Minibinder variants against a Verrucomicrobiota DUF192 protein

The target was a DUF192 domain-containing protein from Verrucomicrobiota, and the sequence used may cover only one domain of it. The site combined a proline-rich loop toward the N terminus with a helix, several strands and the loops between them.

Target sequence: MKHTPIPRLGQALGLTALLLAAGCEKEKPAMPPSAPSANPPANTENSQAQPRLKTLKLYLGAAELTVEIADDDHERQAGMMHRTTMPENEGMLFVFPYPHQTGFWMKNTTVPLSIAYIDPASRVIEIHDMHPGNTKPVESRSARVQYALEVNQGWFTKNGIMPGAVLATDRGSLAVSVRGH

Starting minibinder, 66 residues: MEPDMTVSQFAEWFREHGVEAFDRFSREELIRLARRLERAFERSRNTPIEAHEAYERARRLIEERA

Predicted complex (target, then binder):
């Protein structure tokens, strides 16, 4: 017999359901919808590289980067997939709507990359290398990841960037410049 | 192929609704959910923890009910 707590409806619903006895008055657990009735996600196959995204200049240590901003769901999903190069001193900044724990993997990604996981205060909290062909996500240890920055593998080391470094823009913090949520 | 939720939409849905109800899904429903998550993972550079946790729970239940 498997014991799984009642989902998302919480202990209160579980207790209430017992008290009301009228059976499992709790609704059938809903499966995630296949196509949200209001606005289904765009149906795109990720078989081609996404177009060049809007860019932003970042400062990190003594170095400058020009990064593409992946700020909506589809831009973040695609990332660097199917791109064949990343110019030196360029990167991609992933902007998430809330701090969370996440992993990045190299599916359909042939450019060797390094990733920095960045907290809401624009501070680099983790740096990892990612190798093409690796099928396991490179997971953050932190649940406070608000941004992720992908650059060519080795770029952080070459530029002396370590955890604790703070990203800046011409307008100040990442939050001010990209309005991270 | 029919459109489906992104990994971020799955993660948000599971964060909001939880995964404990999977115990009451049929084995066939869990298999379909796991395949949906696999397809979403294939399309995405990132996998929020909630989507990964939901996938592993579904996989475990499928195996237990084999």
């Amino acid at each position: 017999m498997k014991h799984t707590p009642i989902p998302r409806l919480g202990q209160a619903l579980g207790l209430t359901a017992l008290l009301l006895a009228a059976g499992c008055e709790k609704e059938k657990p809903a499966m995630p919808p296949s196509a949200p009735s209001a606005n289904p996600p765009a149906n795109t196959e990720n078989s081609q590289a996404q177009p060049r995204l809007k860019t932003l200049k970042l400062y990190l240590g003594a170095a400058e980067l020009t990064v593409e901003i992946a700020d909506d769901d589809h831009e973040r999903q695609a990332g660097m997939m199917h791109r064949t190069t990343m110019p030196e001193n360029e990167g991609m900044l992933f902007v998430f709507p809330y701090p969370h724990q996440t992993g990045f993997w190299m599916k359909n990604t042939t450019v060797p990359l390094s990733i920095a996981y960045i907290d809401p205060a624009s501070r680099v909290i983790e740096i990892h290398d990612m190798h093409p062909g690796n099928t396991k996500p490179v997971e953050s240890r932190s649940a406070r990841v608000q941004y992720a920055l992908e650059v060519n593998q080795g770029w952080f080391t070459k530029n002396g960037i370590m955890p604790g470094a703070v990203l800046a823009t011409d307008r100040g913090s990442l939050a001010v410049s990209v309005r991270g949520h | 192929m029919e459109p489906d939720m992104t990994v971020s939409q799955f993660a948000e849905w599971f964060r909001e609704h939880g995964v404990e109800a999977f115990d009451r899904f049929s084995r066939e429903e869990l298999i379909r959910l796991a395949r949906r998550l696999e397809r979403a993972f294939e399309r995405s550079r990132n996998t929020p923890i909630e989507a990964h946790e939901a996938y592993e729970r579904a996989r475990r239940l499928i195996e237990e009910r084999a």

All structures and outcomes here came from computed predictions and comparisons between them, and none was measured.

In the starting model, the binder's Met5, Phe10, Trp13, Phe14, Phe25, Leu33 and Arg36 gathered around the target loop running from Pro29 to Pro36. Binder Thr6 and Ser8 met Asp73 on the target helix, while binder residues 44 to 49 ran alongside target Gln101 to Trp105. Each round made one or two substitutions in the incumbent, meaning the best design so far, and compared the variant with it.

Round 1 evaluated D23E, and this binder was predicted to bind about as strongly as the incumbent. Asp23 sat in the loop between the binder's first two helices and had no lasting contact with the target. Glutamate kept the negative charge and added a methylene group of reach, but it found no partner either. The starting design remained the incumbent.

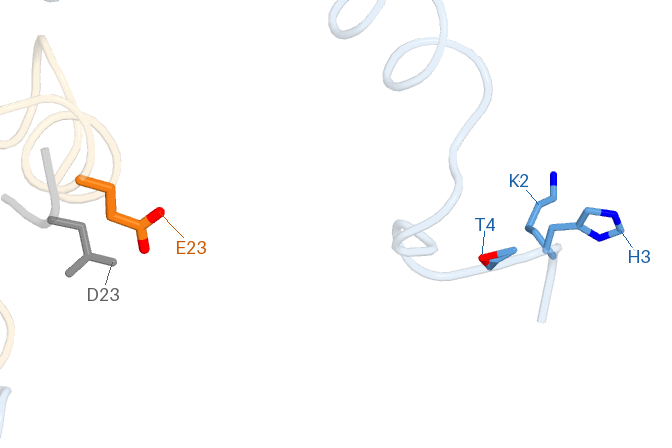
D23E is shown with target Lys2, His3 and Thr4, with the old side chain in gray, the new one in orange and the target residues in blue. In every panel, a dashed line is a polar contact in that particular model; the description keeps to bonds found in a majority of the models.

In round 2, the predicted affinity of the A21S variant, set against the incumbent, came out about even. Ala21, in the same binder loop, rested against target Pro29, and serine did likewise without gaining a hydrogen bond to the target. Elsewhere, packing was lost between binder Glu29 and target Met31 and between binder Pro48 and target His100, at no evident cost. Either small side chain seemed to fit, and alanine stayed.

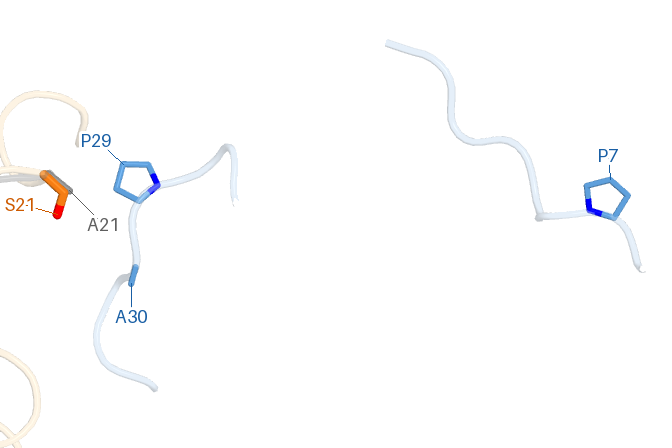
A21S is shown with target Pro7, Pro29 and Ala30.

Round 3 paired F41W with E42W, and the effect on modelled binding was a reduction. Both positions lay in the binder's second helix, where Phe41 had only grazed target Trp105 and Glu42 had lain against target Lys107 in a salt bridge. The variant could not be placed reliably on the target, so its contacts were unknown. Tryptophan cannot replace that charge pairing, and two large rings may have been hard to accommodate, but the substitutions were not tested apart. Neither was kept.

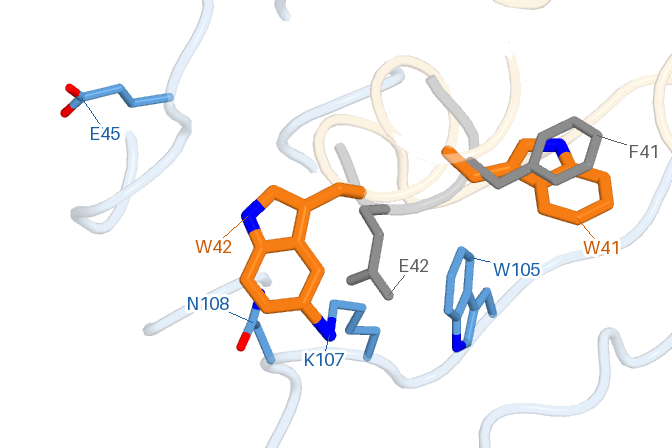
F41W and E42W are shown with target Glu45, Trp105, Lys107 and Asn108.

In round 4, the T47L variant seemed, by prediction, to bind the target more strongly than the incumbent. Thr47, in the binder's short strand, had made hydrogen bonds through its backbone to target Thr102 and Gly103. Leucine preserved the backbone pairing with Gly103 and laid its side chain against target Trp105 and Pro137. Nearby, binder Phe41 settled onto target Trp105 and binder His52 gained a hydrogen bond to target Glu139, although binder Arg45 lost its packing against target Gln77. The larger, nonpolar side chain probably suited the surface formed by the tryptophan and proline rings. T47L was carried forward.

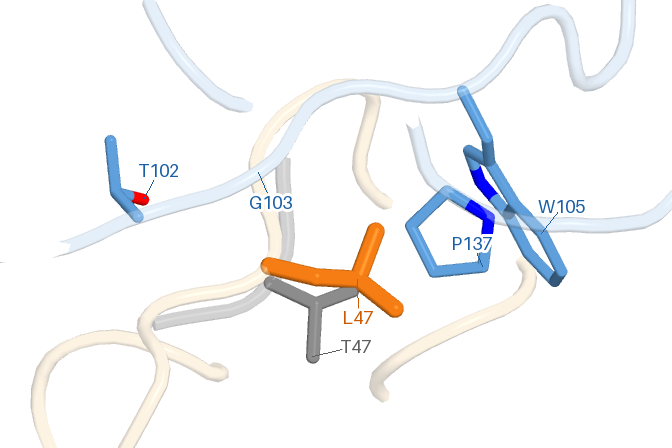
T47L is shown with target Thr102, Gly103, Trp105 and Pro137.

In round 5, F14M together with F41W appeared detrimental to predicted binding. Phe14, in the binder's first helix, had leaned on target Pro32, whereas methionine held no stable contact. Binder Phe41 had both packed against target Trp105 and reached it with a backbone hydrogen bond, but tryptophan only brushed it. Packing also disappeared between binder Leu47 and target Trp105 and between binder Trp13 and target Pro33. New contacts from binder Arg24 to target Lys26 and Lys28 apparently did not compensate. Either substitution could have been responsible, and both were dropped.

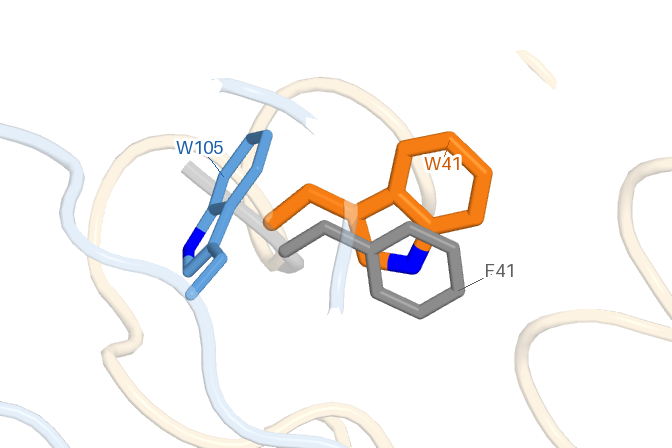
F41W is shown with target Trp105.

Round 6 evaluated F41M with N46G, and this binder was predicted to bind far more weakly than the incumbent. Asn46, in the binder's strand, had nestled against target Phe96 and Phe104 while hydrogen bonding to target Thr102 and the backbone of Gly103. Glycine has no side chain to fill that space and tends to make a strand more flexible. Methionine at binder position 41 also removed the ring that had met target Trp105. No dependable bound arrangement emerged, and the loss could not be assigned to one substitution. The incumbent stood.

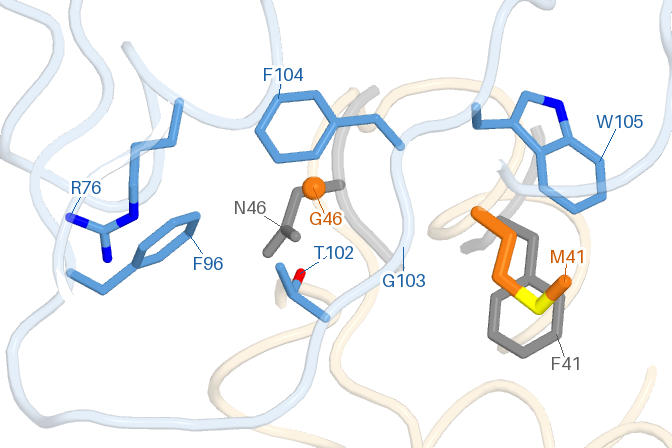
F41M and N46G are shown with target Arg76, Phe96, Thr102, Gly103, Phe104 and Trp105.

In round 7, the computed affinity of the R36M variant came out far behind that of the incumbent. From the binder's second helix, Arg36 had lain along target Pro32 and hydrogen bonded to the backbone of Pro32 and Pro33. A run of prolines offers carbonyl oxygens but no amide hydrogens, which makes a donor such as arginine a natural partner. Methionine can mimic the nonpolar stem of arginine but cannot donate those bonds. That was the likely cause, though the variant's position on the target was too uncertain to confirm it. Arginine was retained.

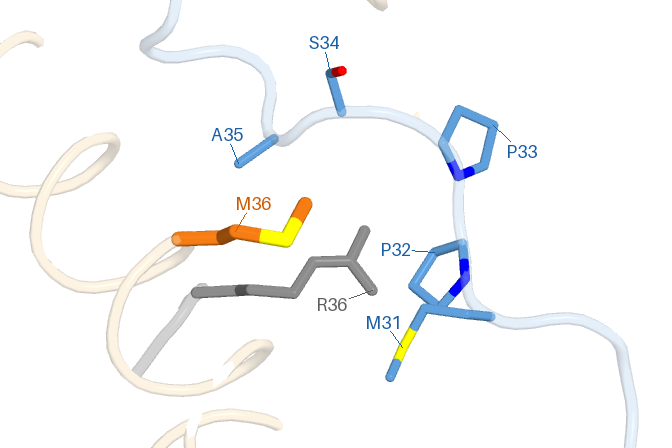
R36M is shown with target Met31, Pro32, Pro33, Ser34 and Ala35.

In round 8, the effect of R45Y on predicted binding, judged against the incumbent, was a large reduction. Arg45, in the loop just before the binder's strand, had formed a salt bridge with target Glu150 and hydrogen bonds to target Thr109 and the backbone of Trp105. It had also pressed against target Met81 and Thr109, while its own backbone paired with those of target Gln77 and Trp105. The tyrosine variant gave no trustworthy model of the complex. A rigid, neutral ring presumably could not serve a site that suited a long, positively charged donor, and the substitution was discarded.

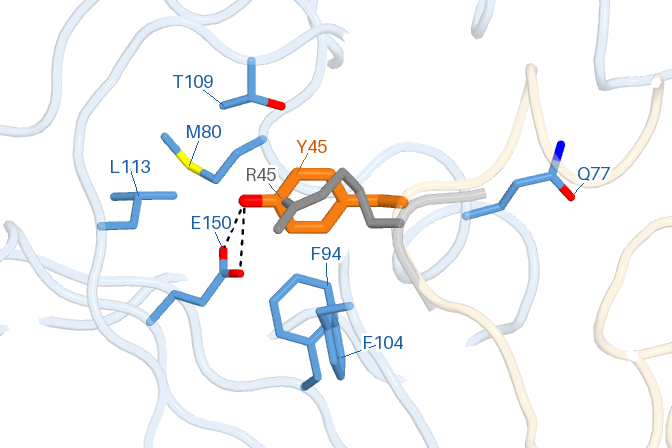
R45Y is shown with target Gln77, Met80, Phe94, Phe104, Thr109, Leu113 and Glu150.

In round 9, it seemed from the prediction that the P48E variant bound less strongly than the incumbent. Pro48, at the end of the binder's strand, had made only glancing contact with target His100, Gln101 and Thr102. Glutamate added hydrogen bonds to His100 and Thr102. Next door, binder Ile49 gained packing against target Thr102 but lost its backbone pairing with target Gln101. Proline may have held the chain in a shape that favored this pairing, which would explain how a residue with so little contact could matter. Proline stayed.

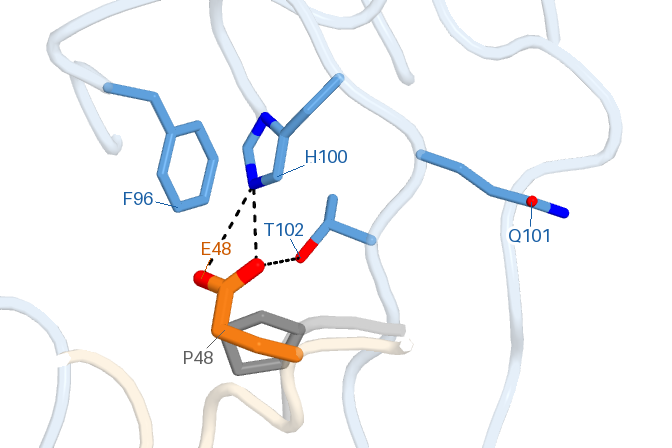
P48E is shown with target Phe96, His100, Gln101 and Thr102.

In round 10, S8Q combined with E12D appeared beneficial to modelled binding. Both lay in the binder's first helix. Ser8 had hydrogen bonded to target Asp73, and the longer glutamine instead lay against Asp73 and reached target Tyr98 with a hydrogen bond. Binder Glu12 had lacked a consistent partner, while the shorter aspartate also bonded to Tyr98. In addition, binder Val7 gained packing and a backbone hydrogen bond with target Gln77. Closer engagement of the tyrosine and the target helix plausibly accounted for the gain, though neither substitution could be credited alone. Both were carried forward.

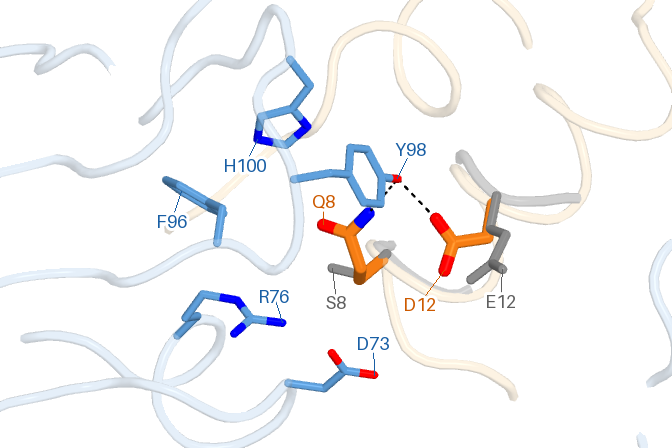
S8Q and E12D are shown with target Asp73, Arg76, Phe96, Tyr98 and His100.

Round 11 evaluated E50I, and this binder was predicted to bind more strongly than the incumbent. Glu50, near the start of the binder's third helix, had scarcely reached target Gln101, and isoleucine made no persistent contact at all. The position's own contacts therefore did not explain the result. The neighboring binder Ile49 gained packing against target Thr102 and Glu139, so the benefit may have come indirectly from how the helix was seated. E50I joined the incumbent.

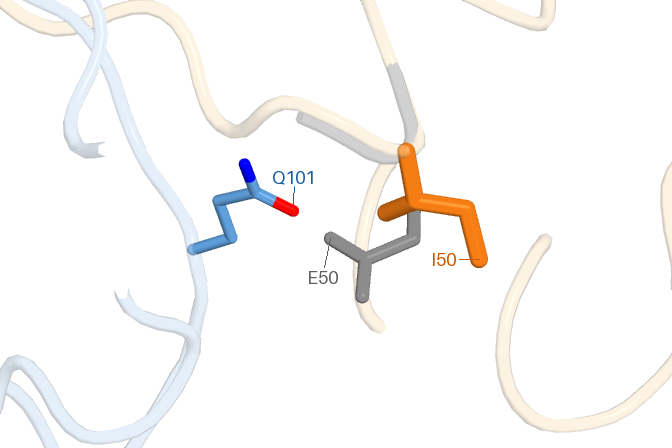
E50I is shown with target Gln101.

In round 12, the expected affinity of the Q8E variant, set against the incumbent, came out behind. Binder Gln8 had rested against target Asp73 and Pro97 and hydrogen bonded to target Tyr98. Glutamate, nearly identical in shape, gained a salt bridge with target Arg76 but gave up the Pro97 and Tyr98 contacts and put a negative charge beside Asp73. Binder Val7 also let go of target Gln77, and binder Asn46 lost its bond to the backbone of target Gly103. Repulsion and these losses probably outweighed the new salt bridge, and glutamine was kept.

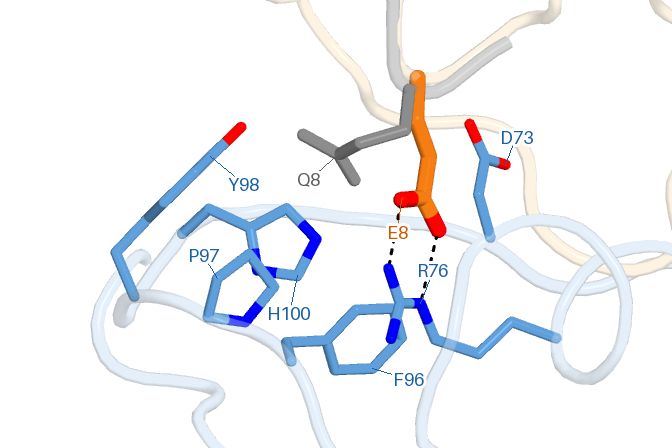
Q8E is shown with target Asp73, Arg76, Phe96, Pro97, Tyr98 and His100.

In round 13, the effect of D4Q on computed binding was roughly neutral. Asp4, in the binder's opening loop, had skimmed target Pro33, Ser34, Pro36 and Asn43, and glutamine made similarly faint contact with target Ala35. Charge seemed to matter little at this edge of the interface, and the substitution was not adopted.

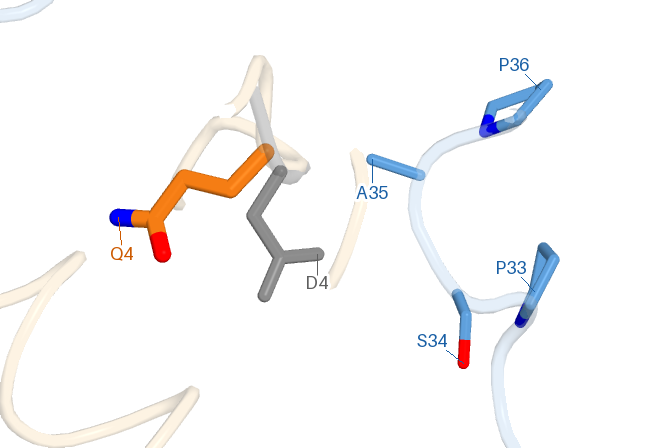
D4Q is shown with target Pro33, Ser34, Ala35 and Pro36.

In round 14, the H52L variant seemed in the model to bind more strongly than the incumbent. His52, in the binder's third helix, was by then only in marginal contact with target Pro137 and Glu139. Leucine packed against Pro137, and binder Leu47 regained contact with the same ring. At the proline-rich loop, binder Arg24 shifted from target Pro29 to Lys28, and binder Trp13 and Phe14 lost contact with target Ala30 and Pro32, respectively. The gain likely reflected a small hydrophobic cluster, with both leucines covering the proline. H52L was carried forward.

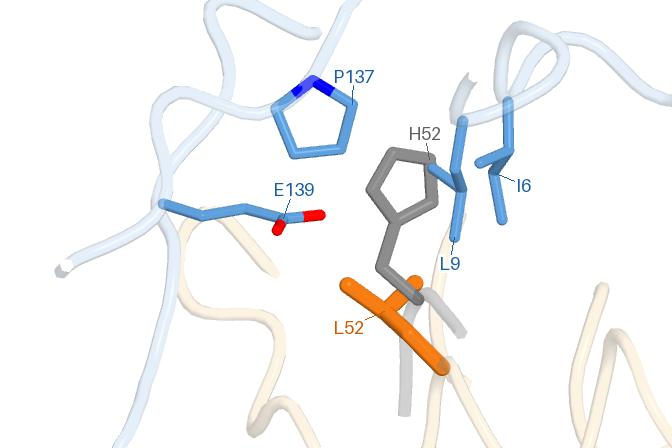
H52L is shown with target Ile6, Leu9, Pro137 and Glu139.

In round 15, L61F appeared inconsequential for predicted binding. Neither leucine nor phenylalanine, far along the binder's third helix, kept any regular contact with the target. Elsewhere, binder Trp13 picked up packing against target Ala30 and Pro33, as did binder Phe14 against target Pro32, without a clear advantage. Leucine stayed.

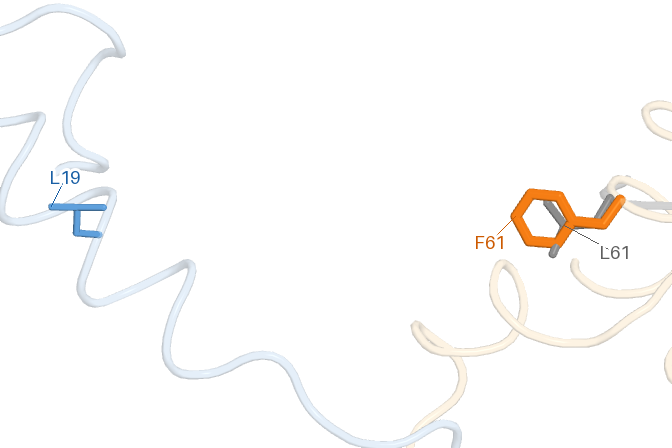
L61F is shown with target Leu19.

The best design overall was the incumbent from round 14, carrying S8Q, E12D, T47L, E50I and H52L. It was predicted to bind far better than the start, and its interface was modelled with confidence.

Final sequence: MEPDMTVQQFADWFREHGVEAFDRFSREELIRLARRLERAFERSRNLPIIALEAYERARRLIEERA

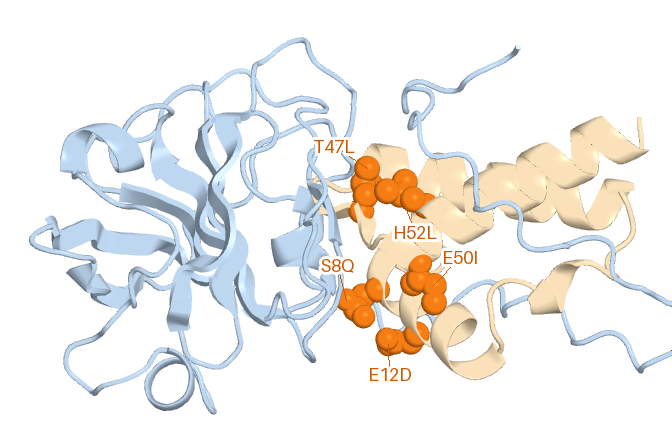
The whole final complex is shown with the target in pale blue, the binder in pale orange and the side chains that differ from the start as orange spheres.

Taken together, the predictions favored a binder with arginine at position 45, to meet target Glu150 and Thr109, and arginine at 36, to donate hydrogen bonds to the backbone of target Pro32 and Pro33. They favored backbone pairing with target Gln101, Gly103 and Trp105, supported by proline at binder position 48, and leucines at 47 and 52 over the nonpolar patch of target Trp105 and Pro137. Isoleucine was preferred to glutamate at binder position 50, for unclear reasons. Near target Tyr98, the favored pair was a neutral glutamine at binder position 8 with aspartate at 12. Binder Phe14, Phe41, Glu42 and Asn46 also looked worth keeping, although they were only ever changed in pairs.

The predictions disfavored replacing either arginine with the neutral residues tried, placing a negative charge beside target Asp73, and trading backbone pairing for side-chain hydrogen bonds. The substitutions tried at binder positions 4, 21, 23 and 61 made little predicted difference.